# Design notebook: a minibinder for ribonuclease VapC

The target is ribonuclease VapC from bacteria; the sequence shown may be one domain of it.

Target sequence: MILVDTSVWIDHLRTSSLVLTQLLEEDRVLTHPFVLGELMLSGLVNREEILDLLEALPRAVHASHEEASQVVRRWSLDDRGVGWVDTHLLAATLLSEAQLWTHDKRLKAVSADAKIAFEERSS

Starting binder, 65 residues: DDDDDDRRRLFASPEFRRAARQYIASKIKLMKELADDDSDDEEYYRRRRREIAKELLIQFLQFLN

Here is the predicted structure of the unmutated complex.
């Protein structure tokens, strides 16, 4: 299972992705309420339709505040330039035994250190 | 008798895109009307909604961006 970050959704709702299409075909895509929340605040074309569709996909395990706080301490996130949403996505990915797909360089570096980064084949 | 080029021109047309948006809107409405109740078939309807959503997202990625 792959938790798909907001940055990836935005990039590939604008420009198609064979990787994202294949993950959807294989039922490997997880959503997260905070990703949906960030997409709600975006200027996506067809935003309402896209959010309705994403709501029907499986969700990652929701991390508690304490679980997210443990991720901050474990990976020293306070000095790595990632935010609280990013922290929750890392925690949710770990709890779901999944991988995290992001185009944010700092979040990708942390997910690689935690050995949960999803690596796109080619670009 | 032609296949690939005719399909691409059809998918690019404003008439096709309008019809595709209307089809997607109607399918989203049906997806939302699939009951998420406490019946014996709750898991079946949840799976059906997921399959519809997956197919429509793929259509957005391929044809409507």
């Amino acid at each position: 299972m792959i938790l798909v970050d907001t940055s990836v959704w935005i990039d590939h709702l604008r420009t198609s992705s064979l990787v994202l299409t294949q993950l959807l075909e294989e039922d490997r895509v997880l959503t997260h309420p905070f990703v949906l929340g960030e997409l709600m605040l975006s200027g996506l074309v067809n935003r309402e339709e896209i959010l309705d569709l994403l709501e029907a996909l499986p969700r990652a395990v929701h991390a508690s505040h304490e679980e997210a706080s443990q991720v901050v301490r474990r990976w020293s996130l306070d000095d790595r330039g990632v935010g609280w949403v990013d922290t929750h996505l890392l925690a949710a990915t770990l709890l779901s035994e999944a991988q995290l797909w992001t185009h944010d360089k700092r979040l990708k570096a942390v997910s690689a250190d935690a050995k949960i980064a999803f690596e796109e084949r080619s670009s | 008798d032609d296949d690939d080029d005719d399909r691409r021109r059809l998918f690019a047309s404003p008439e096709f895109r309008r019809a595709a948006r209307q089809y997607i809107a109607s399918k989203i409405k049906l997806m939302k009307e699939l009951a998420d109740d406490d019946s014996d078939d709750e898991e079946y309807y949840r799976r059906r909604r997921r399959e519809i959503a997956k197919e429509l997202l793929i259509q957005f990625l391929q044809f409507l961006n």

Every structure and binding effect in this document is inferred by computation; none has been observed in an experiment.

## M31K

The first design changes Met31, in the middle of the binder's second helix, to Lys. Predicted affinity falls sharply, and the starting binder remains the running best. Met31 rests on the target's Leu53 and Ala56, two nonpolar side chains. With Lys31 the model no longer settles on a trustworthy complex, so the new residue's contacts can't be read. The likely problem is a charged side chain where the target offers a greasy surface.

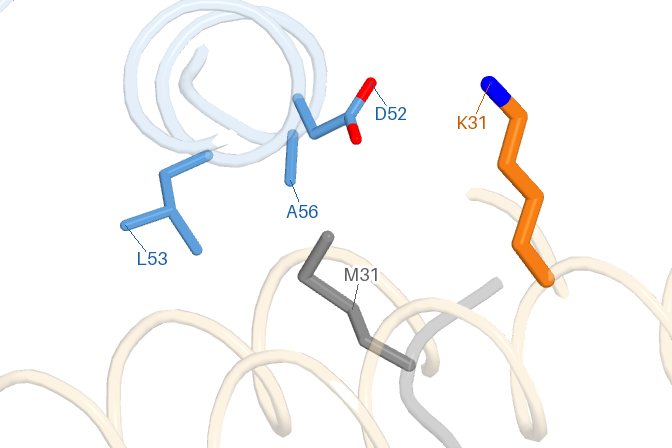
Close-up of M31K, with the variant laid onto the earlier design's pose: the old side chain is gray, the new one orange, and the target's Asp52, Leu53 and Ala56 blue. These views use one predicted model apiece and draw its polar contacts as dashes; the discussion ignores those that don't recur across predictions.

## E51G + L56E

This design makes two changes in the binder's third helix, Glu51 to Gly and Leu56 to Glu. Computed binding goes down by a large margin, and neither change is kept. In the running best, Glu51 sits near the target's Asp27, an unfavorable pairing of like charges, while Leu56 lies against the target's Leu53. The variant has no reliable pose. Removing Glu51's charge might have been expected to help, so the acidic side chain facing Leu53 is the likelier culprit, though the pair was not separated.

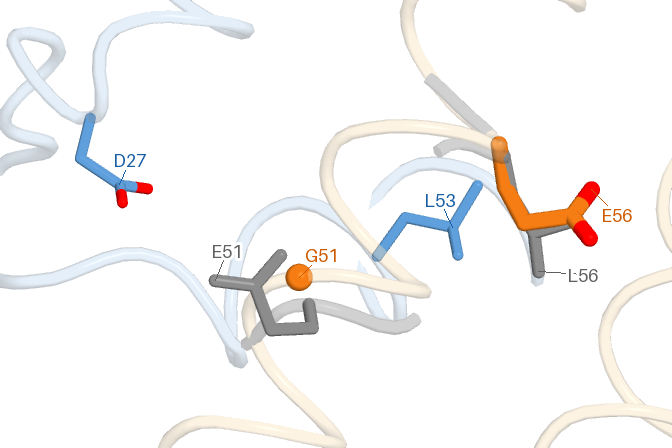
Close-up of L56E and E51G, with the target's Asp27 and Leu53.

## A53S + L56Y + F60L

Three third-helix residues change together: Ala53 to Ser, Leu56 to Tyr and Phe60 to Leu. Predicted affinity drops steeply, and the running best is still the starting binder. All three original residues touch the target's Leu53, and Phe60 also reaches Asn46 and Glu49. The model gives no dependable placement for the variant. Altering size and polarity at three neighboring contacts probably upsets the fit around Leu53, but which change matters most is unknown.

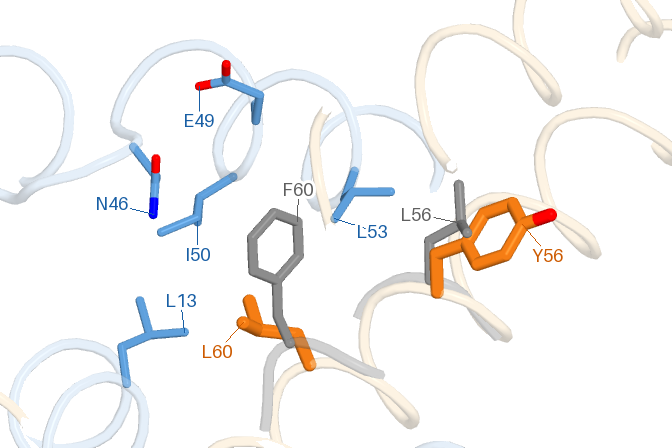
Close-up of F60L and L56Y, with the target's Leu13, Asn46, Glu49, Ile50 and Leu53.

## L56M

Here Leu56 alone becomes Met. Predicted affinity rises, and the binder with Met56 becomes the running best. Leu56 lies against the target's Leu53, and Met56 does the same. Both side chains are nonpolar, which suits this neighbor, but the contacts look alike and don't show why Met comes out ahead.

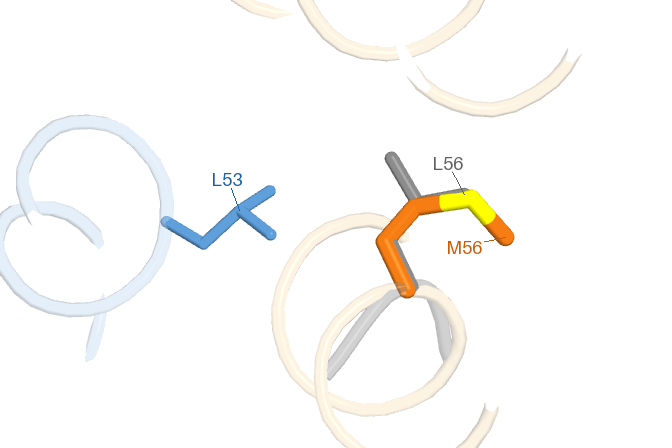
Close-up of L56M, with the target's Leu53.

## A53P + L61Y

Two more third-helix residues change, Ala53 to Pro and Leu61 to Tyr. Computed binding falls a long way, so the running best keeps Ala53 and Leu61. Ala53 is a small residue against the target's Leu53; Leu61, nearer the end of the helix, packs against His12, Leu13 and Leu20 of the target. Neither new residue can be placed with confidence. Proline tends to break a helix when introduced in its middle, which may account for much of the loss, but Tyr61 can't be cleared.

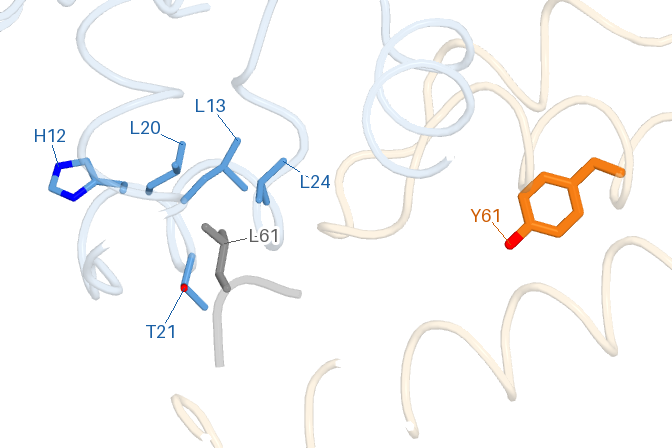
Close-up of L61Y, with the variant laid onto the earlier design's pose and the target's His12, Leu13, Leu20, Thr21 and Leu24.

## R21I + F60I + N65D

This design changes Arg21 in the second helix to Ile, Phe60 in the third to Ile, and Asn65 at the chain's end to Asp. Predicted affinity falls heavily, and all three changes are dropped. In the running best, Arg21 only grazes the target's Asn46, Phe60 covers Asn46, Glu49, Ile50 and Leu53, and Asn65 lies on Arg14. The new complex is not modelled reliably. Phe60 has the broadest contact of the three, so losing its large aromatic ring may cost the most, but the design doesn't isolate it.

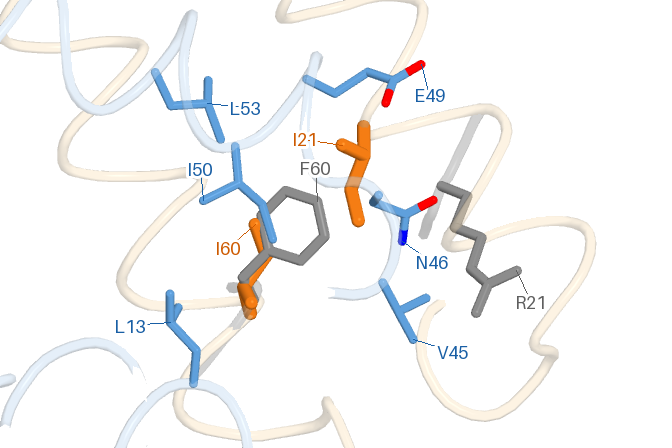
Close-up of F60I and R21I, with the target's Leu13, Val45, Asn46, Glu49, Ile50 and Leu53.

## A25R + R50Q

Ala25 in the second helix becomes Arg, and Arg50 near the start of the third becomes Gln. Computed binding goes up, and both changes join Met56 in the running best. Ala25 has no lasting contact with the target, whereas Arg25 forms a salt bridge with the target's Glu49. Position 50 packs on Pro58 before and after. The new pairing of opposite charges is a plausible source of the gain, although R50Q could contribute too.

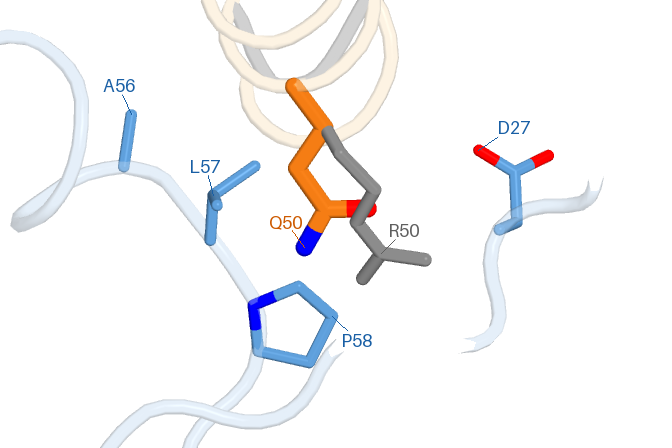
Close-up of R50Q, with the target's Asp27, Ala56, Leu57 and Pro58.

## Q22A + E43D

Gln22 in the second helix becomes Ala, and Glu43 in the third becomes Asp. Predicted affinity barely moves, and the running best stays as it was. Neither position has a steady contact with the target, with the old residue or the new. That fits the flat result: these side chains appear to lie outside the interface.

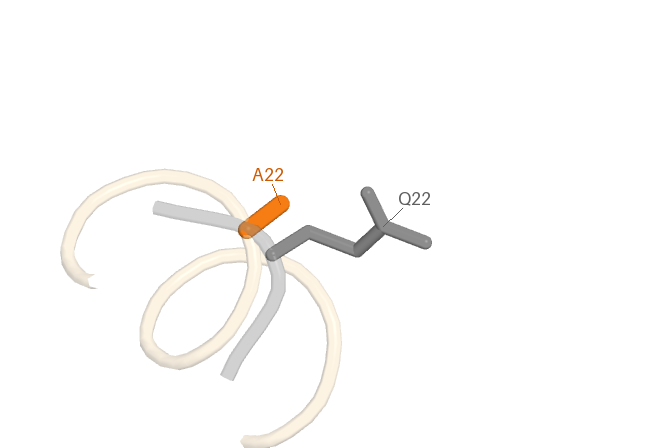
Close-up of Q22A, where no target residue is close enough to be drawn.

## I24L

Ile24, in the second helix, changes to Leu. Predicted affinity falls, and Ile24 is retained. Ile24 lightly brushes the target's Leu53; Leu24 instead packs against Glu49, and the binder's Phe60 picks up a contact with Leu13 of the target. On paper that is more contact, not less, so the listed interactions don't explain the loss. Even a swap between two similar nonpolar residues can matter here.

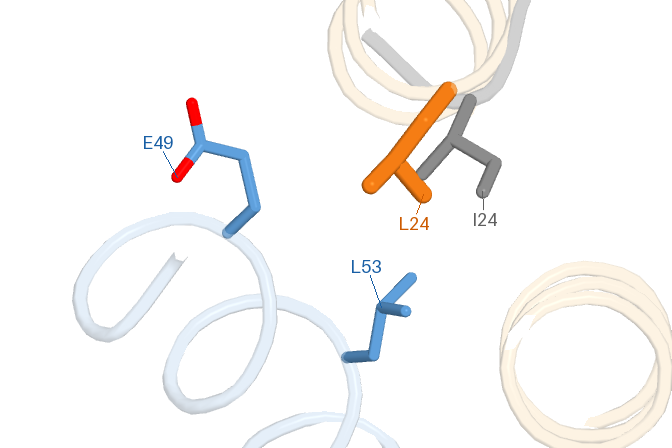
Close-up of I24L, with the target's Glu49 and Leu53.

## I24T + R25K + R49F

Three changes come together: Ile24 to Thr and Arg25 to Lys in the second helix, and Arg49 to Phe in the third. Computed binding drops drastically, and none is carried forward. In the running best, Ile24 grazes the target's Leu53, Arg25 holds its salt bridge to Glu49, and Arg49 lightly meets Ala56. No trustworthy pose emerges for the variant. Lys25 keeps the positive charge, so loss of charge at 25 is not the explanation; the cause among the three remains open.

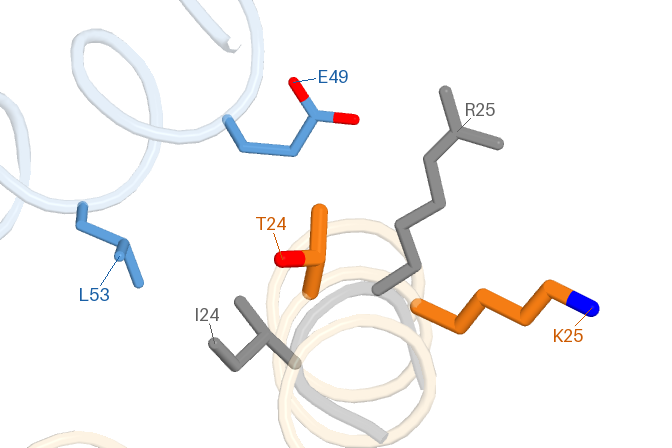
Close-up of R25K and I24T, with the variant laid onto the earlier design's pose and the target's Glu49 and Leu53.

## R21K + L61G

Arg21 becomes Lys, and Leu61 becomes Gly. Predicted affinity falls, leaving the running best unchanged. Lys21 keeps the hydrogen bond to the target's Asn46 and also packs on it. Leu61 packs on the target's His12, Leu13 and Leu20, but Gly61 only skims His12 and Ser16. Nearby, Leu57 exchanges its packing on Leu24 for Trp9 and gains a backbone hydrogen bond to His12, Lys54 packs on Leu24, and Asn65 loses Ser16. The missing nonpolar side chain at 61 is the likeliest cost, since position 21 keeps its contact.

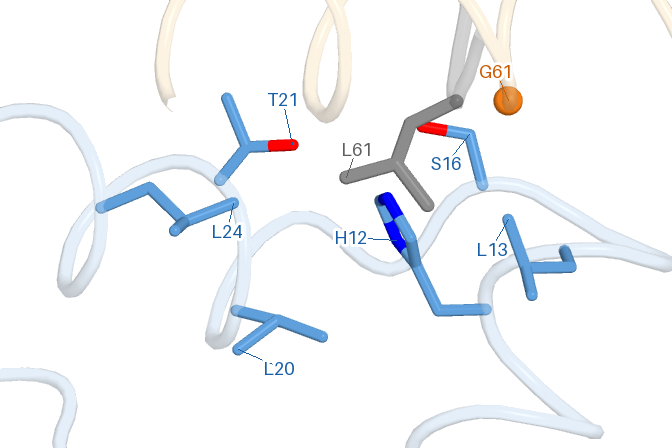
Close-up of L61G, with the target's His12, Leu13, Ser16, Leu20, Thr21 and Leu24.

## Q50M + N65D

Gln50 changes to Met, and Asn65 to Asp. Computed binding goes down, and both originals stay. Met50 still packs on the target's Pro58, as Gln50 does. Asn65 packs on Arg14, Thr15 and Ser16 of the target, while Asp65 touches those residues and Leu13 only lightly. An acid near Arg14 might look attractive, but the weaker packing may outweigh it. The two changes can't be told apart.

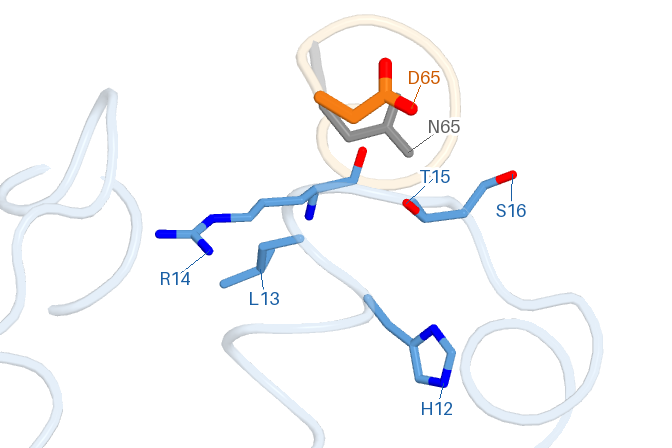
Close-up of N65D, with the target's His12, Leu13, Arg14, Thr15 and Ser16.

## K54R + L57Q + L64F

Three third-helix changes are combined: Lys54 to Arg, Leu57 to Gln and Leu64 to Phe. Predicted affinity collapses, and the running best is untouched. Lys54 forms a salt bridge with the target's Asp27 and a hydrogen bond to the backbone of Glu25. Leu57 fills a nonpolar patch made by the target's Leu24, Leu53, Leu54 and Leu57; Leu64 has no steady contact. The variant's pose is too uncertain to interpret. Polar Gln in that leucine-rich patch is a reasonable suspect, not a proven one.

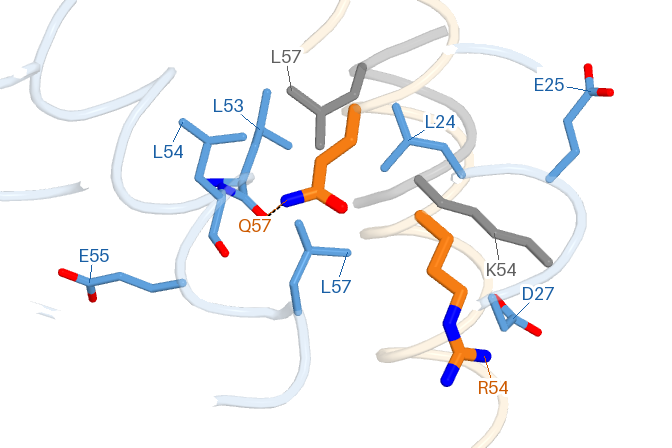
Close-up of L57Q and K54R, with the target's Leu24, Glu25, Asp27, Leu53, Leu54, Glu55 and Leu57.

## D6E + R21L + F63Y

Asp6 in the first helix becomes Glu, Arg21 in the second becomes Leu, and Phe63 in the third becomes Tyr. Predicted affinity rises, and all three changes enter the running best. Positions 6 and 63 have no steady contact with the target before or after. Arg21's hydrogen bond to the target's Asn46 gives way to Leu21 packing on Asn46 and Glu49, and the binder's Phe60 gains contact with Leu13. The new packing at 21 may help, but the other two changes were never tested alone.

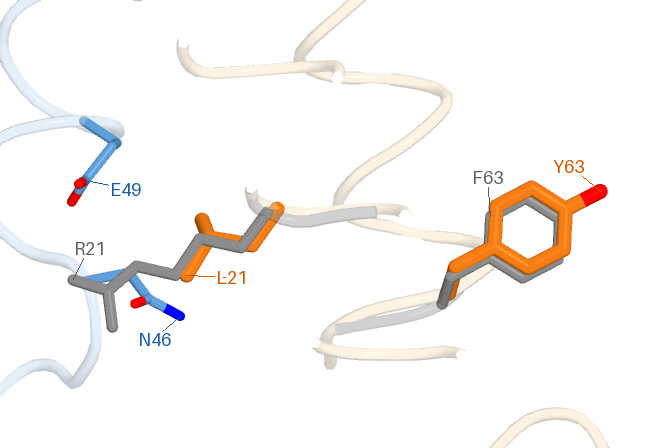
Close-up of R21L and F63Y, with the target's Asn46 and Glu49.

## R25K + K32T + I58A

Arg25 becomes Lys and Lys32 becomes Thr, both in the second helix, while Ile58 in the third becomes Ala. Computed binding falls very far, and the running best keeps all three originals. Arg25 pairs with the target's Glu49, Lys32 forms a salt bridge with Asp52, and Ile58 packs on Thr21, Leu24 and Glu25. The model can't place the variant with confidence. Thr32 lacks the charge to pair with Asp52 and Ala58 has less surface to offer, so either could contribute.

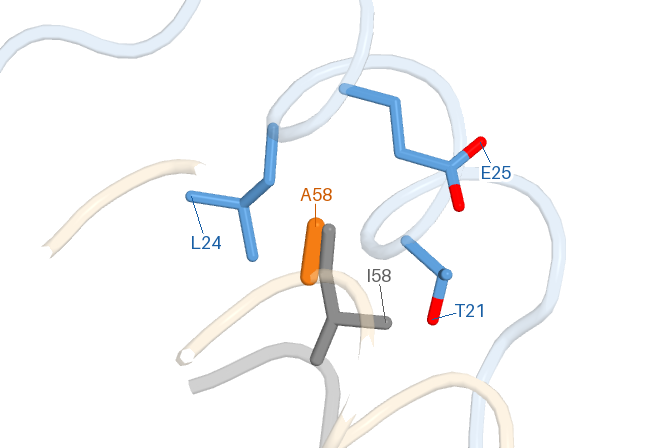
Close-up of I58A, with the target's Thr21, Leu24 and Glu25.

## I28G

Ile28, in the second helix, is the only residue changed, to Gly. Predicted affinity falls by a large margin, and Ile28 stays. Ile28 packs on the target's Glu49, Asp52 and Leu53; Gly28 has no steady contact. The surroundings shift as well: Arg25 switches its salt bridge from Glu49 to Asp52, Leu21 loses Asn46, and Arg49 packs on Ala56. The simplest reading is that glycine, with no side chain, leaves this part of the interface unfilled.

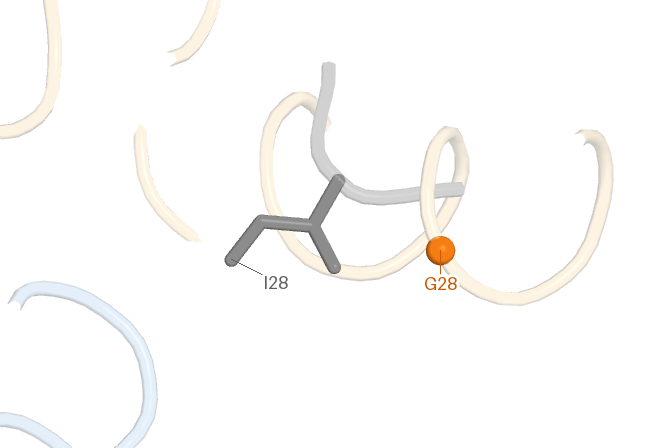
Close-up of I28G, with the old binder laid onto the new pose and no target residue close enough to be drawn.

## S13T + Q22A

Ser13, in the loop after the first helix, becomes Thr, and Gln22 becomes Ala. Computed binding is essentially unchanged, so the running best stands. Neither position steadily touches the target in either version, consistent with both being tolerant spots away from the interface.

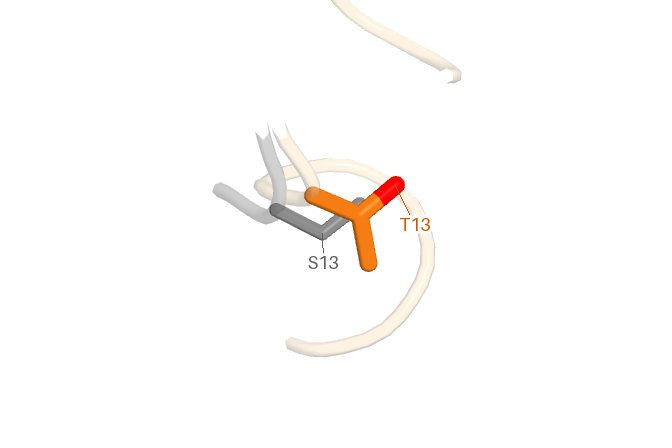
Close-up of S13T, where no target residue is close enough to be drawn.

## D40I + N65K

Asp40, in the loop between the second and third helices, becomes Ile, and Asn65 becomes Lys. Predicted affinity falls, and neither change is adopted. Position 40 has no steady contact with the target in either version. Asn65 packs on the target's Arg14 and Ser16; Lys65 keeps both, adds Thr15 and gains a hydrogen bond to Ser16. The extra contacts don't bring a better prediction. Lys does put a like charge near Arg14, a possible penalty, but D40I may also play a part.

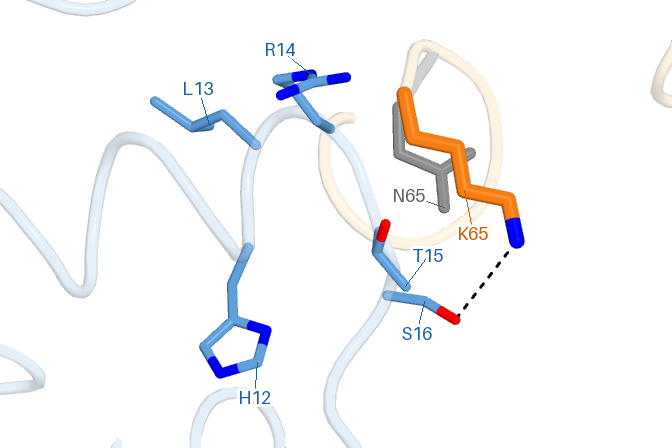
Close-up of N65K, with the target's His12, Leu13, Arg14, Thr15 and Ser16.

## The best design overall

The best design is the one that brought in D6E + R21L + F63Y on top of L56M and A25R + R50Q. Its predicted affinity is far above the starting binder's, and its modelled interface is confident.

Best binder sequence: DDDDDERRRLFASPEFRRAALQYIRSKIKLMKELADDDSDDEEYYRRRRQEIAKEMLIQFLQYLN

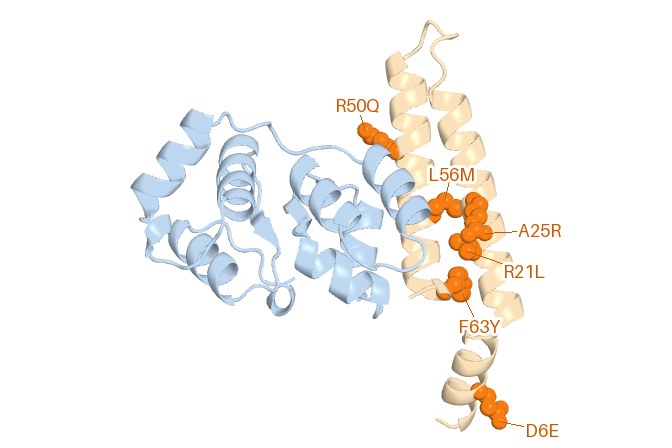
The whole final complex, with the target pale blue, the binder pale orange, and the side chains that differ from the start shown as orange spheres.

## What this target wants from a binder

The predictions favor a nonpolar core around the target's Leu53. Binder positions 28, 31, 53, 56 and 57 meet there. The clearest evidence comes from single changes: Ile28 should not become Gly, Met31 should not become Lys, and Met is favored over Leu at 56. Small Ala53 and nonpolar Leu57 are also worth keeping, though their replacements were tested only in combination.

Around that core, the target's acidic residues favor positive partners: Arg25 for Glu49, Lys32 for Asp52 and Lys54 for Asp27. The gain with Arg25 came alongside R50Q, and the losses at 32 and 54 came in groups, so these are supported preferences, not isolated effects. Glu51 remains near Asp27 as an apparent mismatch that no design tests alone.

Toward the end of the third helix, the predictions favor bulky nonpolar side chains at 58, 60 and 61, facing a surface that includes the target's Leu13, Leu20 and Leu24. Asn65 is best left alone: designs with Asp or Lys there both fare worse, each with another change present. At 21, Leu appears in the best design, but Ile appeared in a failed group, so a general preference for nonpolar residues is unproven.

What to avoid, then, is charge against Leu53, lost side-chain bulk in the core, and proline within the third helix. Contact counting alone is a poor guide: I24L gains packing and still loses predicted affinity. Positions 13, 22 and 43 appear tolerant of the mild changes tried and offer little obvious leverage on binding.